The target is an HTH cro/C1-type domain-containing protein from Nocardia.

Target sequence: MPEQWEFGRRVQAAREALGLSKRRAAELADVSETRWRHLENGWETLRGQKFPIKTTPETVYRVATAVRLDPDELLAVAGFDPQMLHDPEKDGIKSVDLSGLTSGEIDEVRSFIRELKASKRKAK

Starting nanobody (VHH), numbered sequentially along the chain, as is the target: QVQLQESGGGLVQAGGSLRLSCAASGSLSSVLLMGWYRQAPGKEREFVAGITGYGGIAYADSVKGRFTISRDNAKNTVYLQMNSLKPEDTAVYYCAVDLRDPDYDYDDDRDAYRYWGQGTQVTVSS

Folding the sequences together gives this model.
């Protein structure tokens, strides 16, 4: 079995310290439980072949928030420049400025986005 | 419906290079895996190289260090650069794409749809 990567070790420790199951942590981060398991491990198996995990700054932010870790520290561990979340136009990523919002307000925004995405999937 | 079109195959001398391309067209939902497989006469189809939707890459041991897979997301195209070719690399090379089922929130190959190209012949002469 491949060794767990440093990102995954930190995330697992924080999740366990909060008493969260992988399923519950994945819900908080708006990712599948399968994706959460892959992010903790650092690898995934597709069609019988093992692949190293790649992720995005957005996903790292969601994971850090779900387990109450500093997003900038996790971004650095995952190999990203922490400034990427503060300059999304350089990456061509559409984003919304969340500065000034409380954690509760951010959670409300996330819930609304999740509902919209679920509605679009079911409509199709 | 997804259609895959491979190109770049041919005849090359041992030690030479070829670059395969696979362009995907049609309704591409969420790509889980794009890959190259090959089948030599009298043998089973085998994995050569793959790249996941998130960019993770894996190679078969027999091609590591000689082949490089890459992907152009804007063109929905995957490439296989084959260097230092050996007669043992002679085979029909197939492109494959796995798409996540849009009705399910799985990030693995459960219920994934796999599409195959028709193949391109690579022949490496000694």
């Amino acid at each position: 079995m491949p060794e767990q990567w440093e990102f995954g070790r930190r995330v697992q420790a924080a999740r366990e310290a909060l008493g969260l199951s992988k399923r519950r942590a994945a819900e908080l981060a708006d990712v599948s439980e399968t994706r959460w398991r892959h992010l903790e491990n650092g690898w995934e198996t597709l069609r019988g072949q093992k692949f190293p995990i790649k992720t995005t700054p957005e996903t790292v932010y969601r994971v850090a928030t779900a387990v109450r870790l500093d997003p900038d520290e996790l971004l650095a561990v995952a190999g990203f420049d922490p400034q990427m979340l503060h300059d999304p136009e350089k990456d061509g990523i559409k984003s919304v400025d969340l500065s000034g919002l409380t954690s509760g307000e951010i959670d409300e925004v996330r819930s609304f986005i999740r509902e919209l995405k679920a509605s679009k999937r079911k409509a199709k | 419906q997804v259609q895959l079109q491979e190109s770049g195959g041919g005849l090359v001398q041992a030690g030479g290079s070829l670059r395969l391309s696979c362009a995907a067209s049609g309704s591409l939902s969420s790509v889980l895996l794009m890959g190259w497989y090959r089948q030599a006469p009298g043998k089973e189809r085998e994995f050569v190289a793959g790249i996941t939707g998130y960019g993770g890459i894996a190679y078969a041991d027999s091609v590591k260090g000689r082949f490089t897979i890459s992907r152009d997301n804007a063109k929905n195209t995957v490439y296989l650069q084959m260097n230092s070719l050996k007669p043992e690399d002679t085979a029909v090379y197939y492109c494959a794409v796995d798409l996540r089922d849009p009705d399910y929130d799985y990030d693995d190959d459960r219920d994934a749809y796999r599409y195959w190209g028709q193949g391109t012949q690579v022949t490496v002469s000694s």

All structures and binding effects described here are model predictions, and experiments might show otherwise.

## Variant 1

Variant A58K/D109E, scored against the target, gives a predicted loss in affinity. In the binder's CDR2, K58 lies against target F51 as A58 does, but brings a long, charged side chain to an aromatic surface. In CDR3, E109 keeps the contact with target L46 but lacks the hydrogen bond that D109 makes to the backbone of target R47. Either change could be responsible, and the starting design remains the current lead.

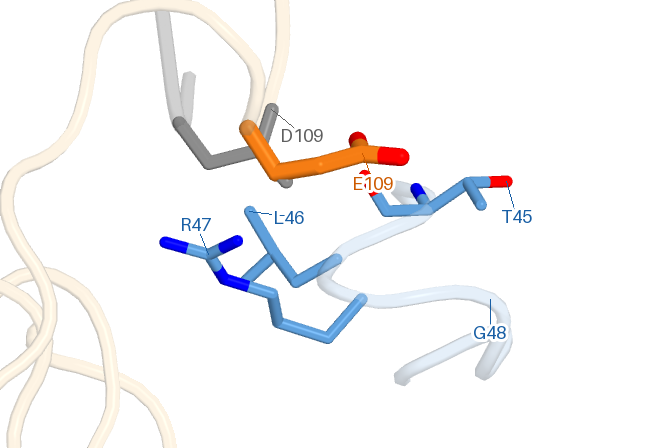
D109E beside target L46 and R47, with the old side chain in gray, the new one in orange and target residues in blue. Only one of the repeated predictions is pictured each time, with dashes for its possible hydrogen bonds; the text goes by what most predictions agree on, which may be fewer bonds.

## Variant 2

For Y106D, the model expects binding to hold roughly steady. Y106, in the binder's CDR3, has no consistent contact with the target, and the aspartate only grazes target S32. Little appears to be at stake in this exchange, and the mutation is not kept.

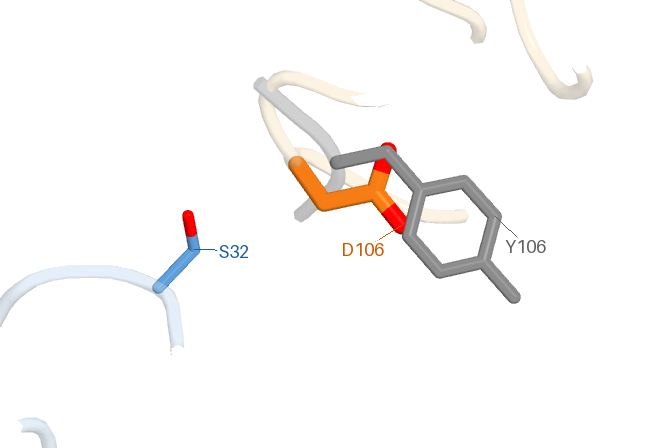
Y106D near target S32.

## Variant 3

The model suggests that V31T/A58S leaves affinity for the target much lower than before. The variant cannot be placed reliably, so its contacts are unknown. In the current lead, binder V31 (CDR1) makes no lasting contact, while A58 rests against target F51. A hydroxyl may suit that ring less well than alanine's plain methyl group, though an effect of T31 on CDR1 cannot be excluded. Both mutations are dropped.

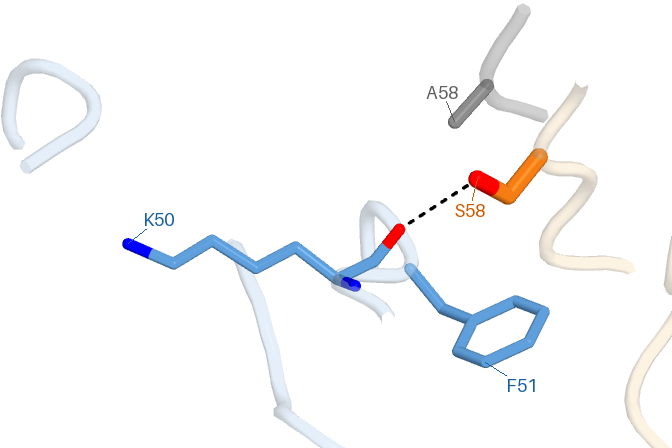
A58S beside target K50 and F51.

## Variant 4

Variant D101N/Y113Q shows a predicted gain in affinity. Both positions lie in the binder's CDR3. Residue 101 has no stable target contact before or after, and residue 113 only brushes target R47 in either form. The contacts do not explain the gain, which might come from a change in the loop's charge or preferred shape. This variant becomes the current lead.

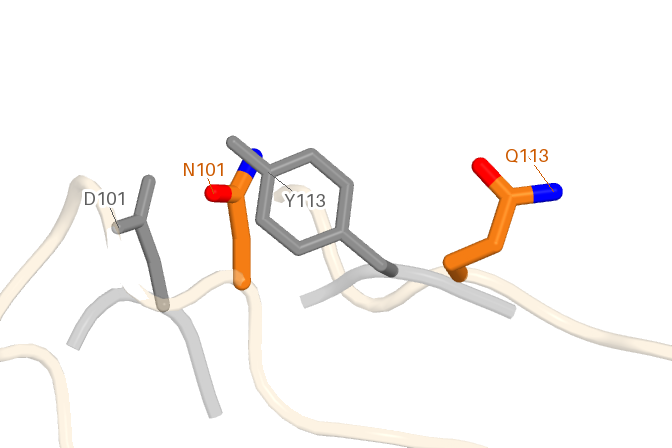
D101N and Y113Q, with no target residue close enough to be drawn.

## Variant 5

For S29D/D109E, the model expects binding to rise. Binder residue 29, in CDR1, stays clear of the target. E109 retains the L46 contact and the hydrogen bond to the R47 backbone, and now also lies along target R47 and hydrogen-bonds to it through its own backbone. Elsewhere, binder T52 gains packing and a hydrogen bond with target E44, and binder D105 bonds to the backbone of target T34, while binder Y54 loses contact with target K54.

The longer acid may let CDR3 settle more closely around R47. Variant 1 shows no such arrangement, however, and neither mutation is tested alone. Both are carried forward in the current lead.

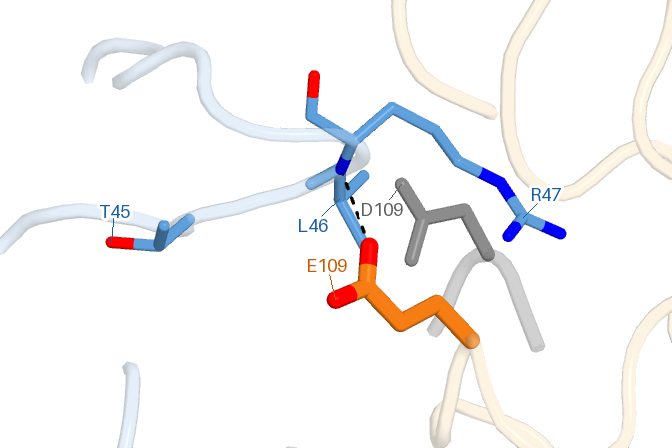
D109E beside target T45, L46 and R47.

## Variant 6

The model suggests that T52N/Y54W, both in CDR2, leaves affinity far lower than before. Binder N52 keeps the hydrogen bond to target E44 and the F51 contact, and adds a bond to the backbone of target P52, but no longer packs with E44 or L46. Binder W54 still meets target R35 and also reaches I53 and K54. Meanwhile, binder L32 leaves target L46, and binder D105 loses its hydrogen bonds to target T34. The new CDR2 contacts seem to come at the expense of the other loops' fit, and the variant is set aside.

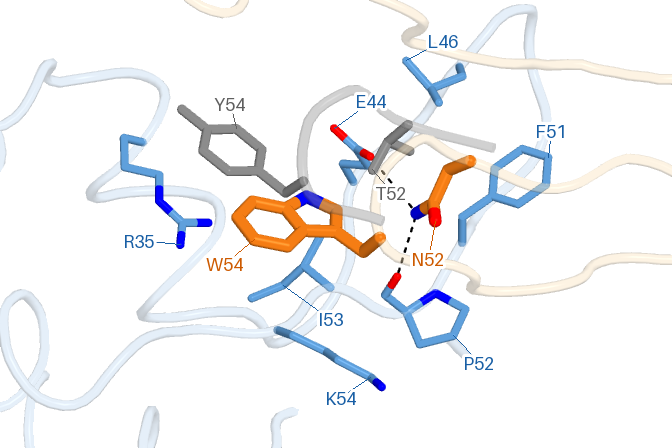
T52N and Y54W among target R35, E44, L46, F51, P52, I53 and K54.

## Variant 7

Variant T52I/D105Q brings a large predicted loss in affinity. The model finds no dependable binding arrangement for it. Isoleucine is branched like threonine, but lacks the hydroxyl with which binder T52 can bond to target E44. Glutamine lengthens binder residue 105 and removes its charge, which may spoil the hydrogen bonds to target T34. The two effects cannot be separated, and the current lead stands.

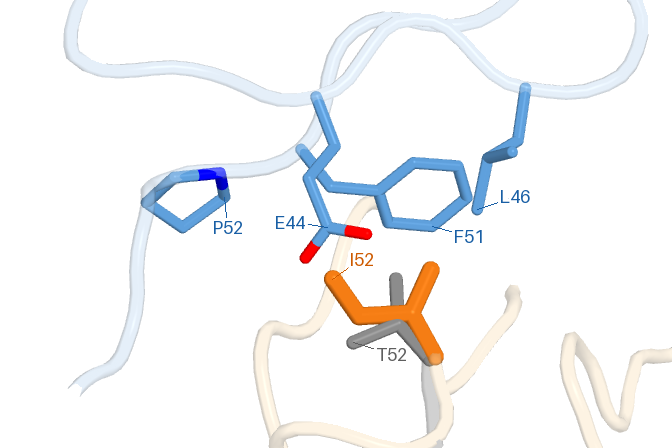
T52I, laid onto the earlier design's pose, with target E44, L46, F51 and P52.

## Variant 8

For A58K, the model expects binding to fall sharply. The lysine still touches target F51, and binder Y54 regains target K54, but binder T52 loses both its packing and its hydrogen bond with target E44. The bond from binder D105 to the T34 backbone also disappears. A long, charged residue here probably shifts CDR2 out of position. Because it acts alone this time, A58K is also the likelier cause of the loss in variant 1. Alanine is retained.

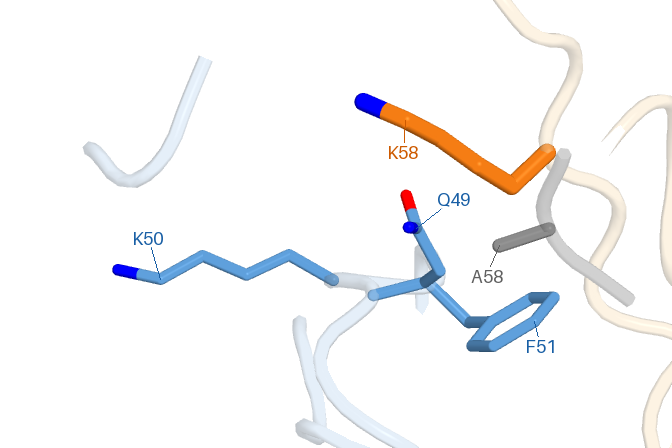
A58K beside target Q49, K50 and F51.

## Variant 9

The model suggests that Y106D/D111N leaves affinity about where it was. In CDR3, binder residue 106 gives up a glancing contact with target S32, and residue 111 has no persistent target contact as either aspartate or asparagine. One negative charge is added and another removed, both away from the main contacts, which is consistent with the small effect. Neither mutation is adopted.

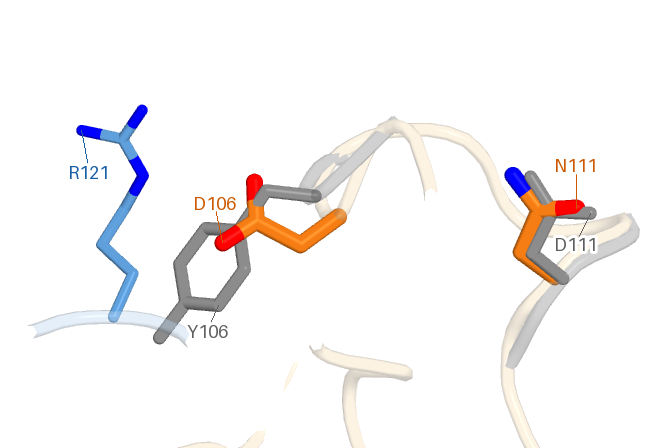
Y106D and D111N, with the old binder laid onto the new pose and target R121 drawn.

## Variant 10

Variant T52Y/G55A, scored against the target, gives a large predicted drop in affinity. Its position on the target is too uncertain for contacts to be assigned. In the current lead, binder T52 sits among target E44, L46 and F51, where a tyrosine ring may not fit. Binder G55 only skims target K54, but alanine could restrict the backbone shapes open to CDR2. Either could contribute, and both are discarded.

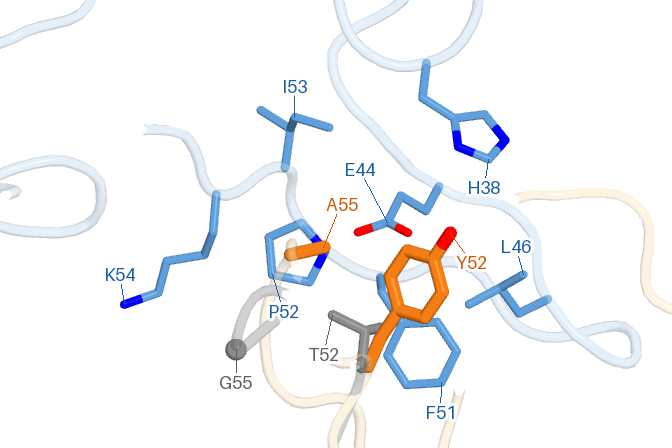
T52Y and G55A, laid onto the earlier design's pose, near target E44, L46, F51 and K54.

## Variant 11

For Y54Q, the model expects binding to fall. Binder Y54 lies against target R35, a favorable pairing in general because an aromatic face complements arginine's flat, charged group. Glutamine makes only faint contact with target R35 and K54. Binder T52 also loses target E44, and binder D105 loses its bond to the T34 backbone. The ring may therefore help hold neighboring contacts in place, and tyrosine is kept.

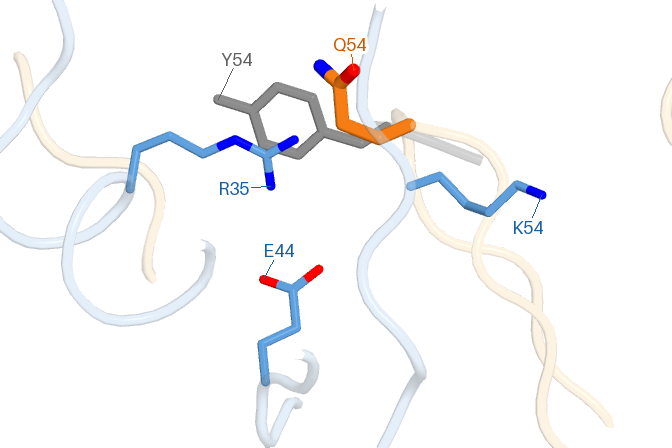
Y54Q near target R35, E44 and K54.

## Variant 12

The model suggests that T52W/D105L leaves affinity much lower than before. No trustworthy complex emerges. Tryptophan puts a very bulky side chain where binder T52 fits between target E44, L46 and F51, and the leucine side chain cannot replace the hydrogen bonds from binder D105 to target T34. Crowding and lost polar contacts are both plausible causes. The current lead is unchanged.

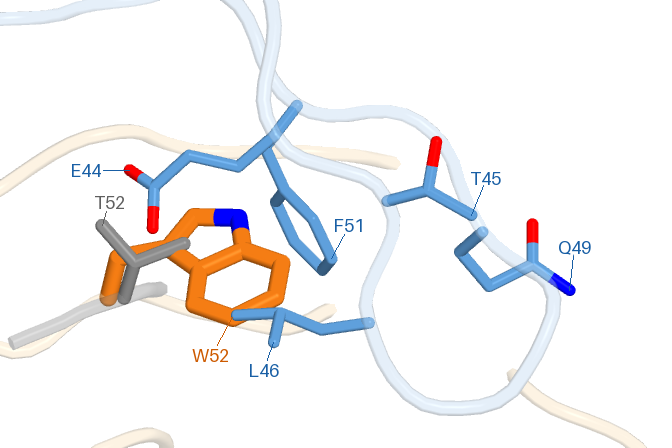
T52W, laid onto the earlier design's pose, with target E44, L46, Q49 and F51.

## Variant 13

Variant D111Y yields a predicted gain in affinity. This CDR3 position of the binder has no steady contact with the target in either form, so direct contacts do not account for the result. Charge removal alone is an uncertain explanation, since D111N, paired with Y106D, changes little. The ring might instead help organize the loop. D111Y joins the current lead.

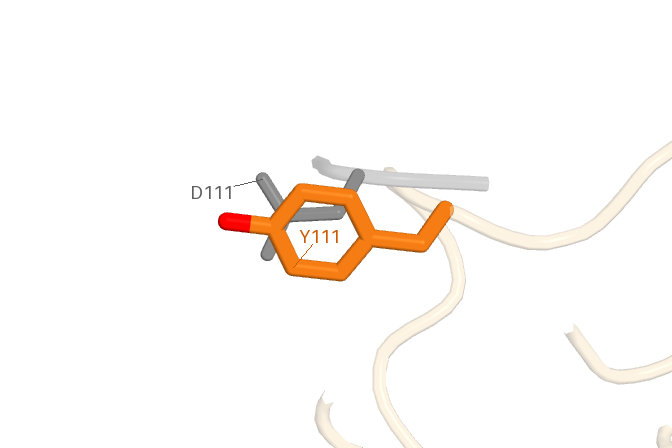
D111Y, with no target residue near enough to be drawn.

## Variant 14

For Y106F, the model expects binding to fall steeply. In the current lead, binder Y106 now rests against target S32, whereas phenylalanine makes no lasting contact. Binder D105 loses its packing and its bond to the backbone of target T34, and the backbone of binder E109 loses its bond to target R47. Removing one hydroxyl thus seems to unsettle much of CDR3. Since aspartate is tolerated in earlier leads, polarity may matter more here than the ring, although no hydrogen bond from Y106 to the target is seen. The mutation is not kept.

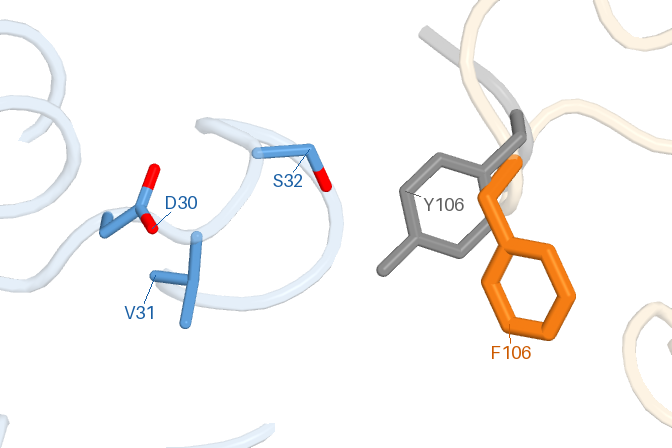
Y106F near target D30, V31 and S32.

## Variant 15

The model suggests that Y54I/R114G leaves affinity far lower than before. Binder I54 contacts target I53 and K54 in place of R35. In CDR3, glycine relieves the like-charge pairing of binder R114 with target R47, but also gives up their packing. Target R47 gains contact with binder Y37 and hydrogen bonds to the backbones of binder V97 and Y115. Against this, binder L32 loses target L46, and binder D105 loses bonds to target S32 and the T34 backbone. The rearranged interface appears to fit less well, though neither mutation can be singled out, and both are dropped.

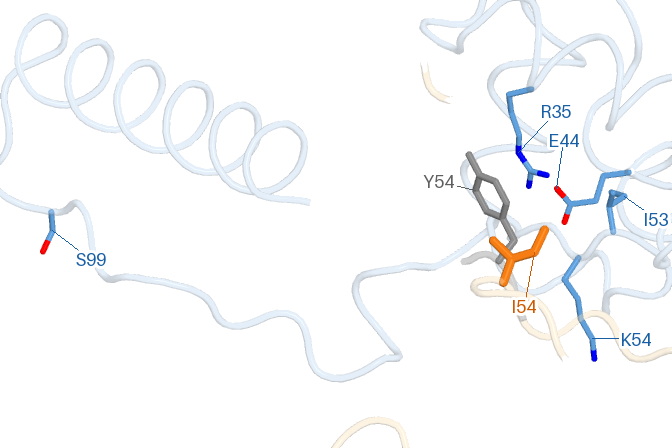
Y54I near target R35, E44, I53 and K54.

## Variant 16

Variant L32F/D98R shows a large predicted loss in affinity. The model cannot settle on a bound position for it. In the current lead, binder D98 (CDR3) forms a salt bridge with target R47, and arginine would turn that attraction into repulsion, close to where binder R114 already lies. Phenylalanine may also be too bulky where binder L32 (CDR1) meets target L46. The charge reversal is a plausible cause but is not isolated, and neither mutation is retained.

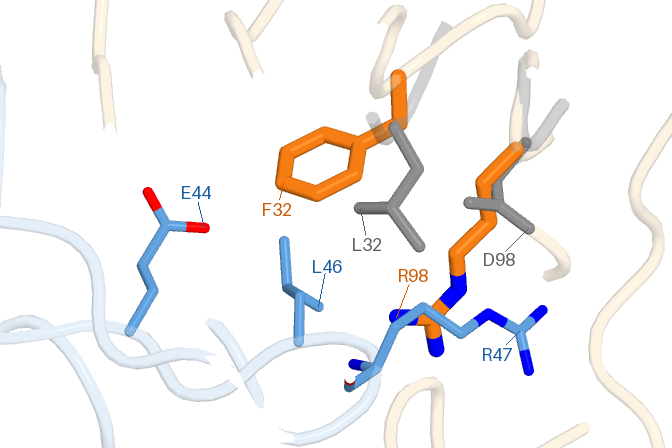
L32F and D98R, laid onto the earlier design's pose, with target E44, L46 and R47.

## Final design and target preferences

The best design is variant 13, which carries S29D/D101N/D109E/D111Y/Y113Q. Its predicted affinity is far higher than that of the starting nanobody, and its interface is modelled with confidence.

Final sequence: QVQLQESGGGLVQAGGSLRLSCAASGSLDSVLLMGWYRQAPGKEREFVAGITGYGGIAYADSVKGRFTISRDNAKNTVYLQMNSLKPEDTAVYYCAVDLRNPDYDYDDERYAQRYWGQGTQVTVSS

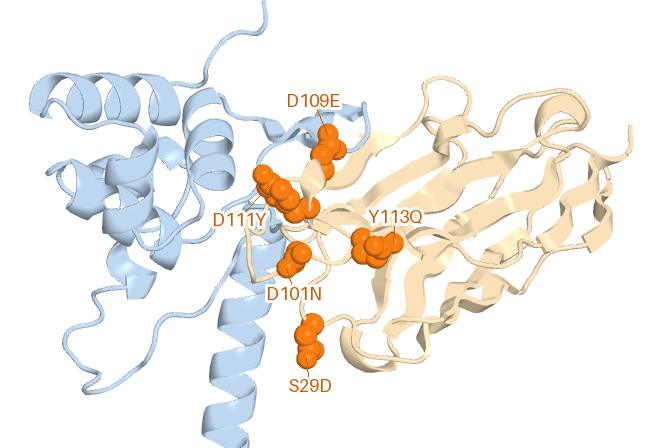
The final complex, with the target in pale blue, the binder in pale orange and side chains that differ from the start as orange spheres.

The predictions favor a binder that covers the target's strand residues L46 and F51 with nonpolar side chains, here L32, L33, framework F47 and a small A58. Threonine at binder position 52 suits the mixed surface beside them, touching both while hydrogen-bonding to target E44. Tyrosine at binder position 54 provides an aromatic face for target R35.

On the CDR3 side, the predictions favor acids. Binder D98 pairs with target R47, E109 engages that residue's side chain and backbone, and D105 and D107 form hydrogen bonds in the S32/T34 patch of the target, with Y106 alongside. Four of the five retained mutations make no firm target contact, so positions outside the interface also merit exploration.

The clearest changes to avoid are lysine at binder position 58, glutamine at 54 and phenylalanine at 106, each predicted to weaken binding on its own. On the less direct evidence of paired mutations, the model also disfavors larger residues at 52, loss of the acid at 105 and a positive charge at 98.